Substitutions in a minibinder against 7-methyl-GTP pyrophosphatase

The target was 7-methyl-GTP pyrophosphatase from Xanthomonas campestris pv. campestris.

Target sequence: MMPRLILASTSAYRRELLGRLHLDFDTARPEVDEHALPGETPQALATRLAGEKARAVAVRFPEAWVIGSDQVADLDGQALGKPGTLEQARAQLTRMSGRMVRFQTAVSLIGPDGFAAQALDLTDVQVRPLQPQEIERYLAAEPALECAGSFKCEGLGITLFDAIRSNDPTALVGLPLIAVARLLRQAGFSLP

Starting binder sequence: SEAEKELRKLFRAQRREFAEMFEKIEELGKEGDEEEAKKMRFMFIKLFNEFFYIYEIVKKALRQ

This is the structural model for those sequences.
Amino acid sequence: MMPRLILASTSAYRRELLGRLHLDFDTARPEVDEHALPGETPQALATRLAGEKARAVAVRFPEAWVIGSDQVADLDGQALGKPGTLEQARAQLTRMSGRMVRFQTAVSLIGPDGFAAQALDLTDVQVRPLQPQEIERYLAAEPALECAGSFKCEGLGITLFDAIRSNDPTALVGLPLIAVARLLRQAGFSLP
Amino acid sequence: SEAEKELRKLFRAQRREFAEMFEKIEELGKEGDEEEAKKMRFMFIKLFNEFFYIYEIVKKALRQ
């Protein structure tokens, strides 16, 4: 009997990424409070939320394997939230100009018999020095108000960078597939 | 080991109990008491997190 695999996410990008592994899986919404705890670092936040998302779904599906994931944009130790407004997005991009933003992408895998493993990907995005008019043009074309860091790397946001430094190019998109495959193999899945 | 097998059986039994109660809470939310059902779902998820954490501690202790 094939084990049931569930992705604890409603992200279309994470669903598409996991689909590349040629495994059957379902998706489910993780009901989780995503606020940071007092004093919580961006790395701790991403790691905690990936696990909580997996468990929030796993509680409903006791026979399933569940993947949870979370991504936090980290600027010099501060988590960058979603800007929510154009004014805040402008301020956020201005703050990031010429600086490195570290994306902390955590993944958690839990199984029906108590298997639990996690991994963390660190992707460094070097933002080039930006002129104010470039920021205005970007936001007019792609108002990423729902994205931490105020950009979408998979879209026009790529034009804001000098470099992306990563061991796994899928991580920045939303799910670190190299790590996911490793955790699934540890759990007994055949990949490839 | 027999202890590890018994722990897995207990873990699975508890997982099923959590799933059954969570399902009942979801059904109550569909009946129009959604704010209380939401609070209860969050509480159950917190309890499940603690259950999972305790299980990890016990599992590691058995392997030493």

All structures and binding changes were computed by a model rather than measured.

The first mutant changed binder Arg12 to Leu and Lys59 to Met. Arg12 had formed salt bridges with target Glu63 and Asp113, and Lys59 a hydrogen bond with the target Gly114 backbone. Incorporating both was predicted to reduce affinity, so the starting design remained the reference, the best design so far. Leu12 merely rested against Asp113 and Met59 had no stable partner, suggesting that the lost polar bonds mattered.

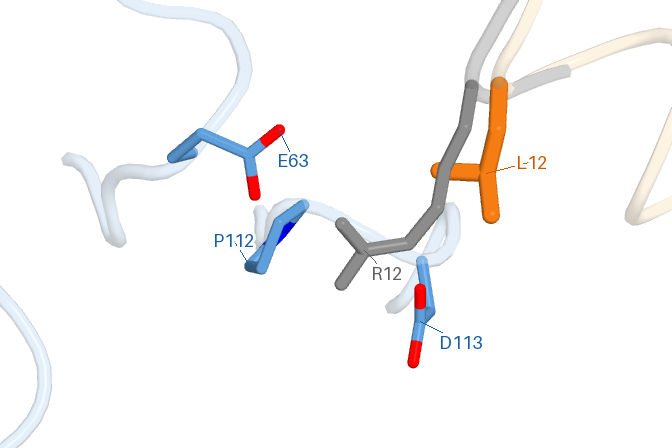
Arg12 to Leu near target Glu63 and Asp113, with the old side chain gray, the new one orange and target residues blue. The close-ups each come from a single predicted structure, whose polar contacts are dashed; only those that persist from model to model count as bonds in the text.

Binder Phe22, which lay against target Val59 and Arg60, was changed to Tyr, and Asn49, hydrogen-bonded to target Arg55, to Ser. The pair boosted predicted affinity, and this mutant became the reference. Both residues kept their partners, so their own contacts did not explain the gain, although binder Phe42 and Phe52 newly reached target Val32 and Gly114, respectively.

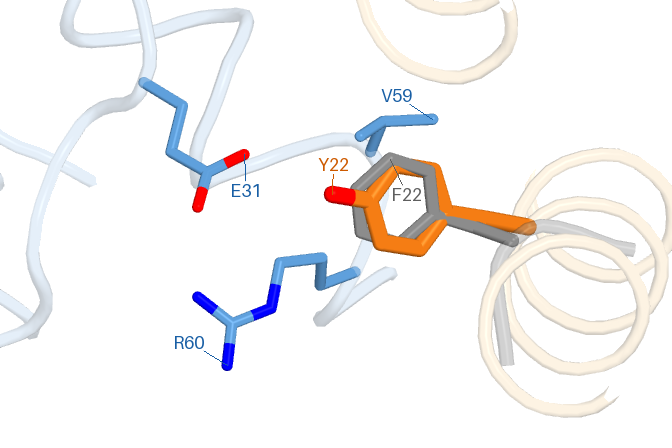
Phe22 to Tyr, with target Val59 and Arg60.

Binder Arg15 to Ile was combined with Phe48 to Met. Arg15 had hydrogen-bonded to the target backbone at Ala58, Phe61 and Gly111, while Phe48 covered target Arg55, Ala58 and Val59. The combination was strongly unfavorable for modelled binding. Ile15 only grazed target Pro62 and Met48 lost Ala58, so both missing bonds and poorer packing may have contributed.

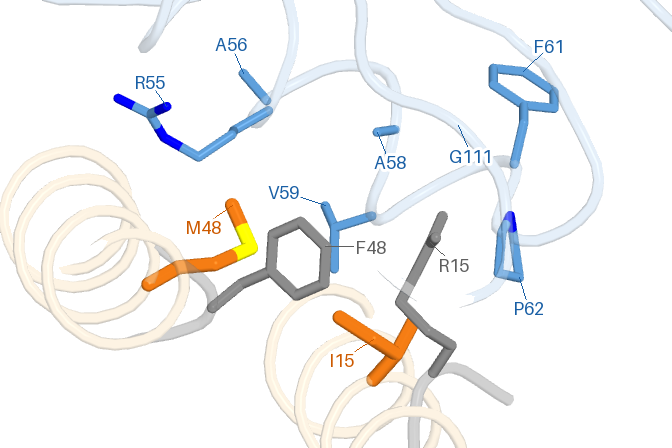
Arg15 to Ile and Phe48 to Met, with target Arg55, Ala58, Val59 and Pro62.

Binder Phe48 to Met was next paired with Phe11 to Leu, replacing a ring that touched target Asp113 and Gly114. The model indicated a probable loss in affinity. Leu11 only brushed Gly114, Met48 again missed target Ala58, and the backbone bonds made by binder Arg15 were rearranged. The smaller side chains probably filled the interface less well.

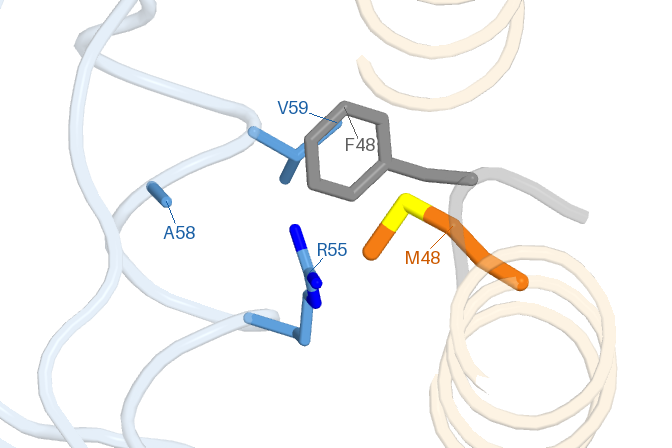
Phe48 to Met, with target Arg55, Ala58 and Val59.

Binder Phe48 was then changed to Ser, and Glu56, marginally touching target Gly114 and Ala116, to Gln. These substitutions were predicted to reduce affinity sharply. Gln56 gained a hydrogen bond to the Gly114 backbone, but Ser48 retained only target Val59. Loss of the ring's packing likely outweighed the new bond.

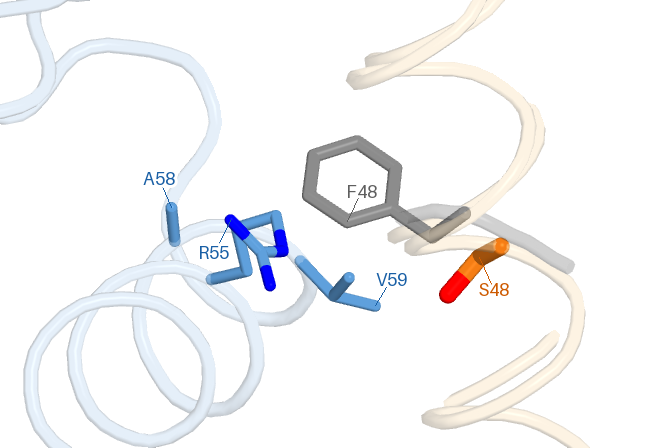
Phe48 to Ser, with target Arg55, Ala58 and Val59.

Binder Ser49 to Asp and Phe52 to Tyr altered two neighbors of target Arg55, with Phe52 also touching target Ile110 and Gly114. The pair compromised computed affinity. Asp49 formed a salt bridge with Arg55, and Tyr52 traded Gly114 for a backbone hydrogen bond to target Gly111. However, Asp49 sat near target Glu52, where repulsion may have outweighed these additions.

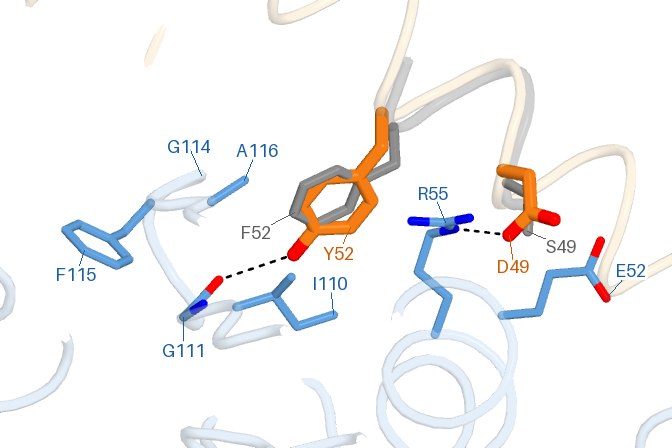
Ser49 to Asp and Phe52 to Tyr, with target Glu52, Arg55, Ile110 and Gly111.

Binder Tyr22, against target Val59 and Arg60, was changed to Gln, and Ser49, bonded to target Arg55, to Thr. This was highly unfavorable for predicted binding. Both positions kept their partners, leaving the size of the loss unexplained. Gln may have been a poor replacement for a broad ring, or branched Thr may have suited the helix less well.

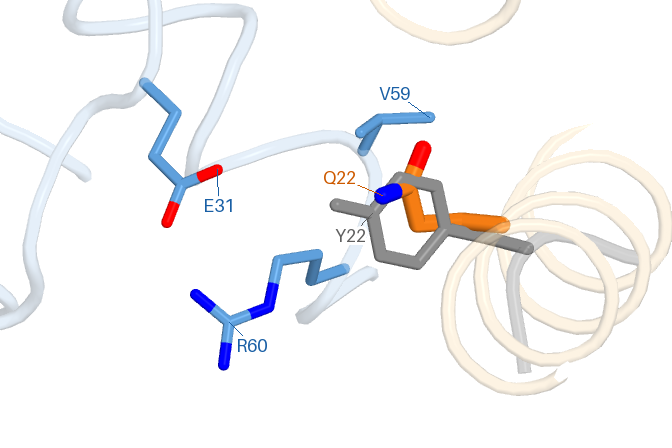
Tyr22 to Gln, with target Val59 and Arg60.

Binder Arg15 to Glu and Phe48 to Tyr replaced two residues that met target Ala58 and its neighbors. The prediction was a large loss in affinity. The binder could not be placed reliably, so no new contacts could be assigned. Glu cannot donate the hydrogen bonds that Arg offered to backbone carbonyls, which was a plausible cause.

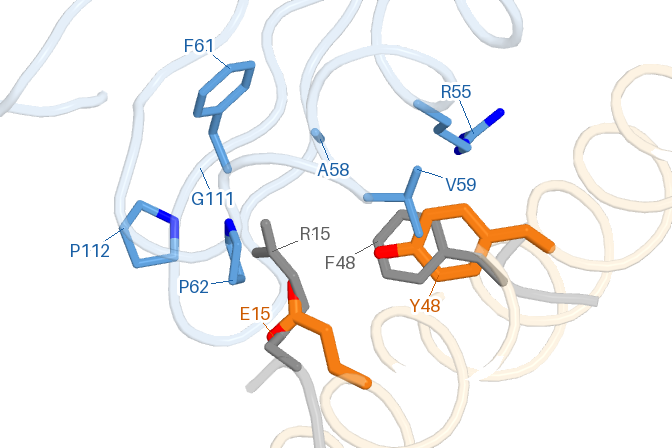
Arg15 to Glu and Phe48 to Tyr, with target Arg55, Ala58, Phe61 and Gly111.

Binder Phe11 to Tyr and Phe52 to Trp enlarged two rings adjoining target Gly114. Incorporating them lowered expected affinity. Tyr11 kept its contacts, Trp52 exchanged Gly114 for target Ala116, and binder Arg15 lost its bond to target Gly111. The added bulk may have fitted this region poorly.

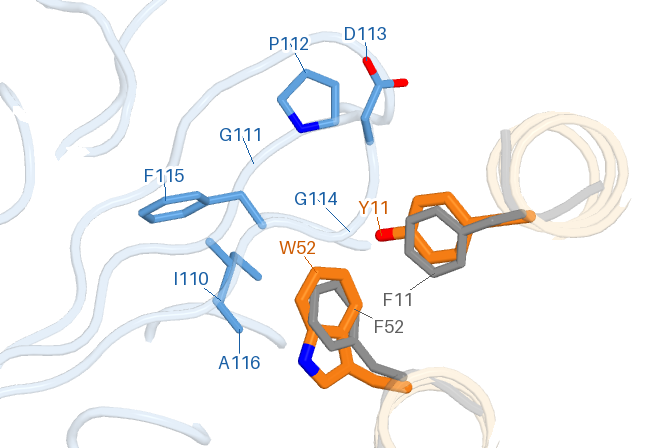
Phe11 to Tyr and Phe52 to Trp, with target Ile110, Asp113, Gly114 and Ala116.

Binder Ser49 was changed to Trp and Tyr55 to Leu. Ser49 had bonded to target Arg55, while Tyr55 bonded to the target Asp113 backbone and touched Gly114. The substitutions severely compromised predicted affinity. Trp49 touched Arg55 without a hydrogen bond, and Leu55 made no lasting contact. Binder Phe48 also lost Arg55, possibly through crowding by Trp.

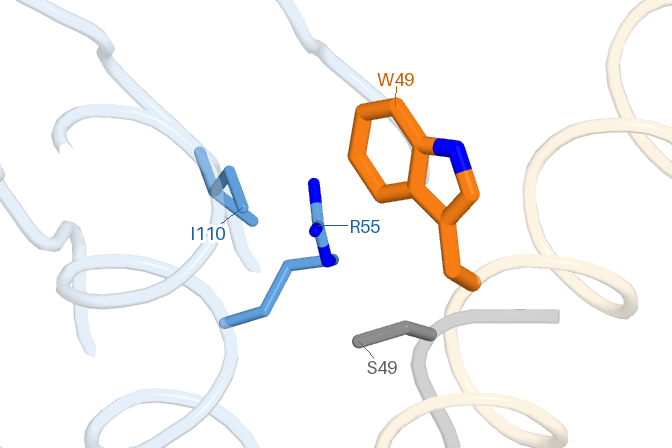
Ser49 to Trp, with target Arg55 and Ile110.

Binder Arg41, salt-bridged to target Glu31, was changed to Glu, and Phe42, against target Glu31 and Val32, to His. The pair was unfavorable for modelled binding. Neither new residue held a contact, consistent with charge repulsion and reduced hydrophobic packing at this acidic loop.

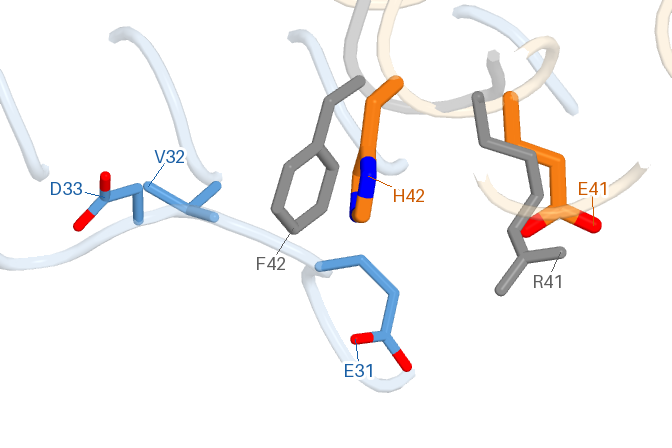
Arg41 to Glu and Phe42 to His, with target Glu31, Val32 and Asp33.

Binder Phe11, against target Asp113 and Gly114, was changed to Ile, and Phe18, which skimmed target Val59, to Tyr. The model pointed to a loss in affinity. Tyr18 remained peripheral, while Ile11 no longer reached Gly114, again suggesting a need for the ring at position 11.

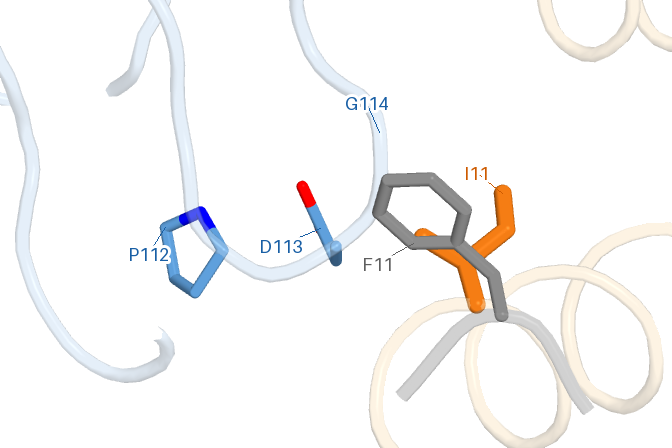
Phe11 to Ile, with target Pro112, Asp113 and Gly114.

Binder Phe42, beside target Glu31 and Val32, was changed to Ile, and Ile45, against target Ala56, to Asn. Incorporating both was predicted to boost affinity, and this mutant became the reference. Both kept their partners, and Asn45 added a hydrogen bond to the Glu31 backbone. That bond may have secured the loop, although binder Arg15 lost its link to target Gly111.

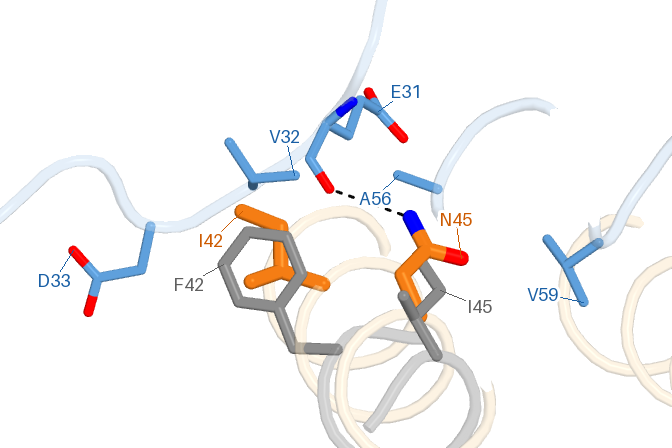
Phe42 to Ile and Ile45 to Asn, with target Glu31, Val32 and Ala56.

Binder Tyr22 to Asp and Arg41 to Lys replaced the ring over target Val59 and Arg60 and the salt-bridge partner of target Glu31. The pair greatly weakened computed affinity. Asp22 lost Val59, and Lys41 touched Glu31 without a salt bridge. Complementary charge alone was apparently insufficient.

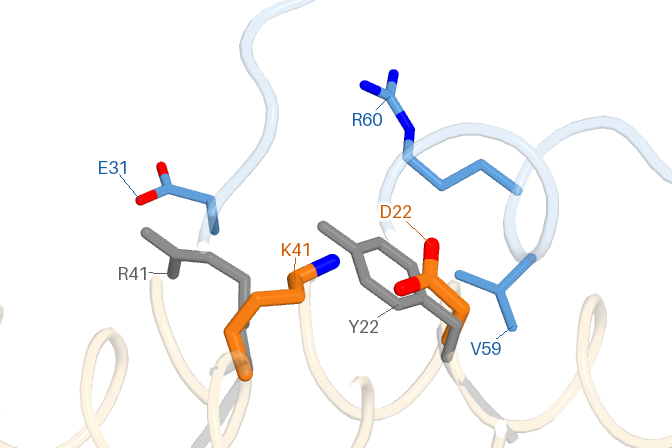
Tyr22 to Asp and Arg41 to Lys, with target Glu31, Val59 and Arg60.

Binder Arg12, salt-bridged to target Asp113, was changed to Leu, and Ser49, bonded to target Arg55, back to Asn. This was strongly unfavorable for predicted binding. Leu12 lost the bridge, Asn49 kept the bond, and binder Ile42, Phe52 and Glu56 lost packing contacts. The result fitted earlier hints of a preference for Arg12 and Ser49, without separating their effects.

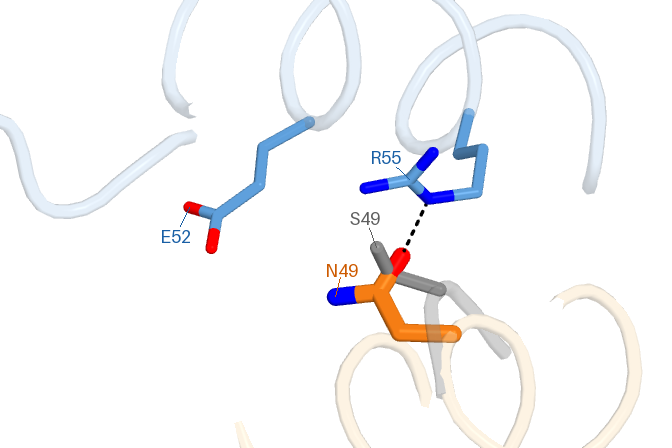
Ser49 to Asn, with target Glu52 and Arg55.

Binder Arg8, against target Asp113, and Tyr53, which had no stable target contact, were both changed to Leu. The model indicated a probable gain in affinity, making this mutant the reference. Leu8 retained Asp113, Leu53 reached target Arg55, and binder Phe18 settled against target Val59. The added packing may have outweighed the loss of the hydrogen bond from binder Tyr55 to Asp113.

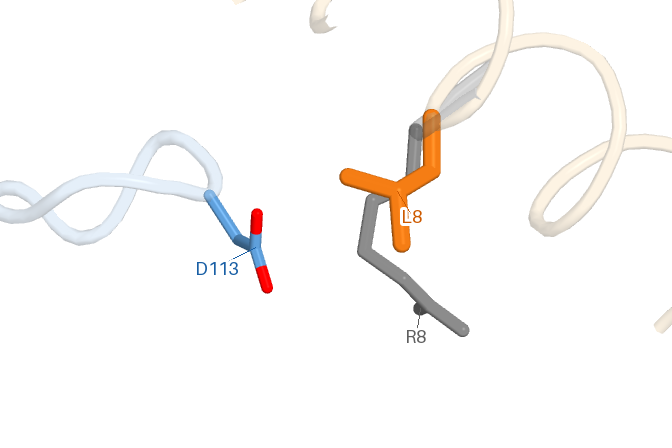
Arg8 to Leu, with target Asp113.

This mutant was the best overall, with a confidently modelled interface and far better predicted binding than the start. It carried Arg8 to Leu, Phe22 to Tyr, Phe42 to Ile, Ile45 to Asn, Asn49 to Ser and Tyr53 to Leu.

Final binder sequence: SEAEKELLKLFRAQRREFAEMYEKIEELGKEGDEEEAKKMRIMFNKLFSEFFLIYEIVKKALRQ

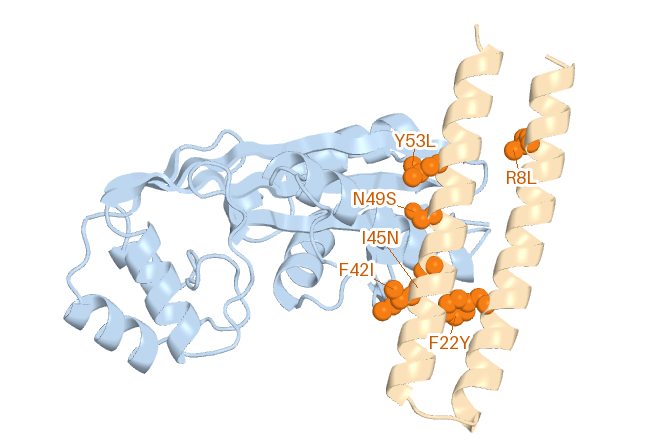
The final complex, with the target pale blue, the binder pale orange and the substituted side chains as orange spheres.

Because substitutions came in pairs, preferences at single positions remained inferences. Along the target helix from Arg55 to Arg60, the predictions favored the binder's aromatic Tyr22 and Phe48, a small hydrogen-bonding Ser49, a hydrophobic Leu53, and Arg15 as a donor to the backbone. Around target Ile110 to Gly114, they favored binder Phe11 and Phe52, supported by Leu8 and Tyr55, with positively charged Arg12 and Lys59 supplying polar bonds. At the target Glu31 loop, they favored binder Arg41 for a salt bridge, Ile42 for packing and Asn45 for a backbone bond. They argued against replacing binder arginines 12, 15 and 41, removing the rings at 11, 22, 48 and 55, enlarging Phe52, or placing a larger or acidic residue at 49.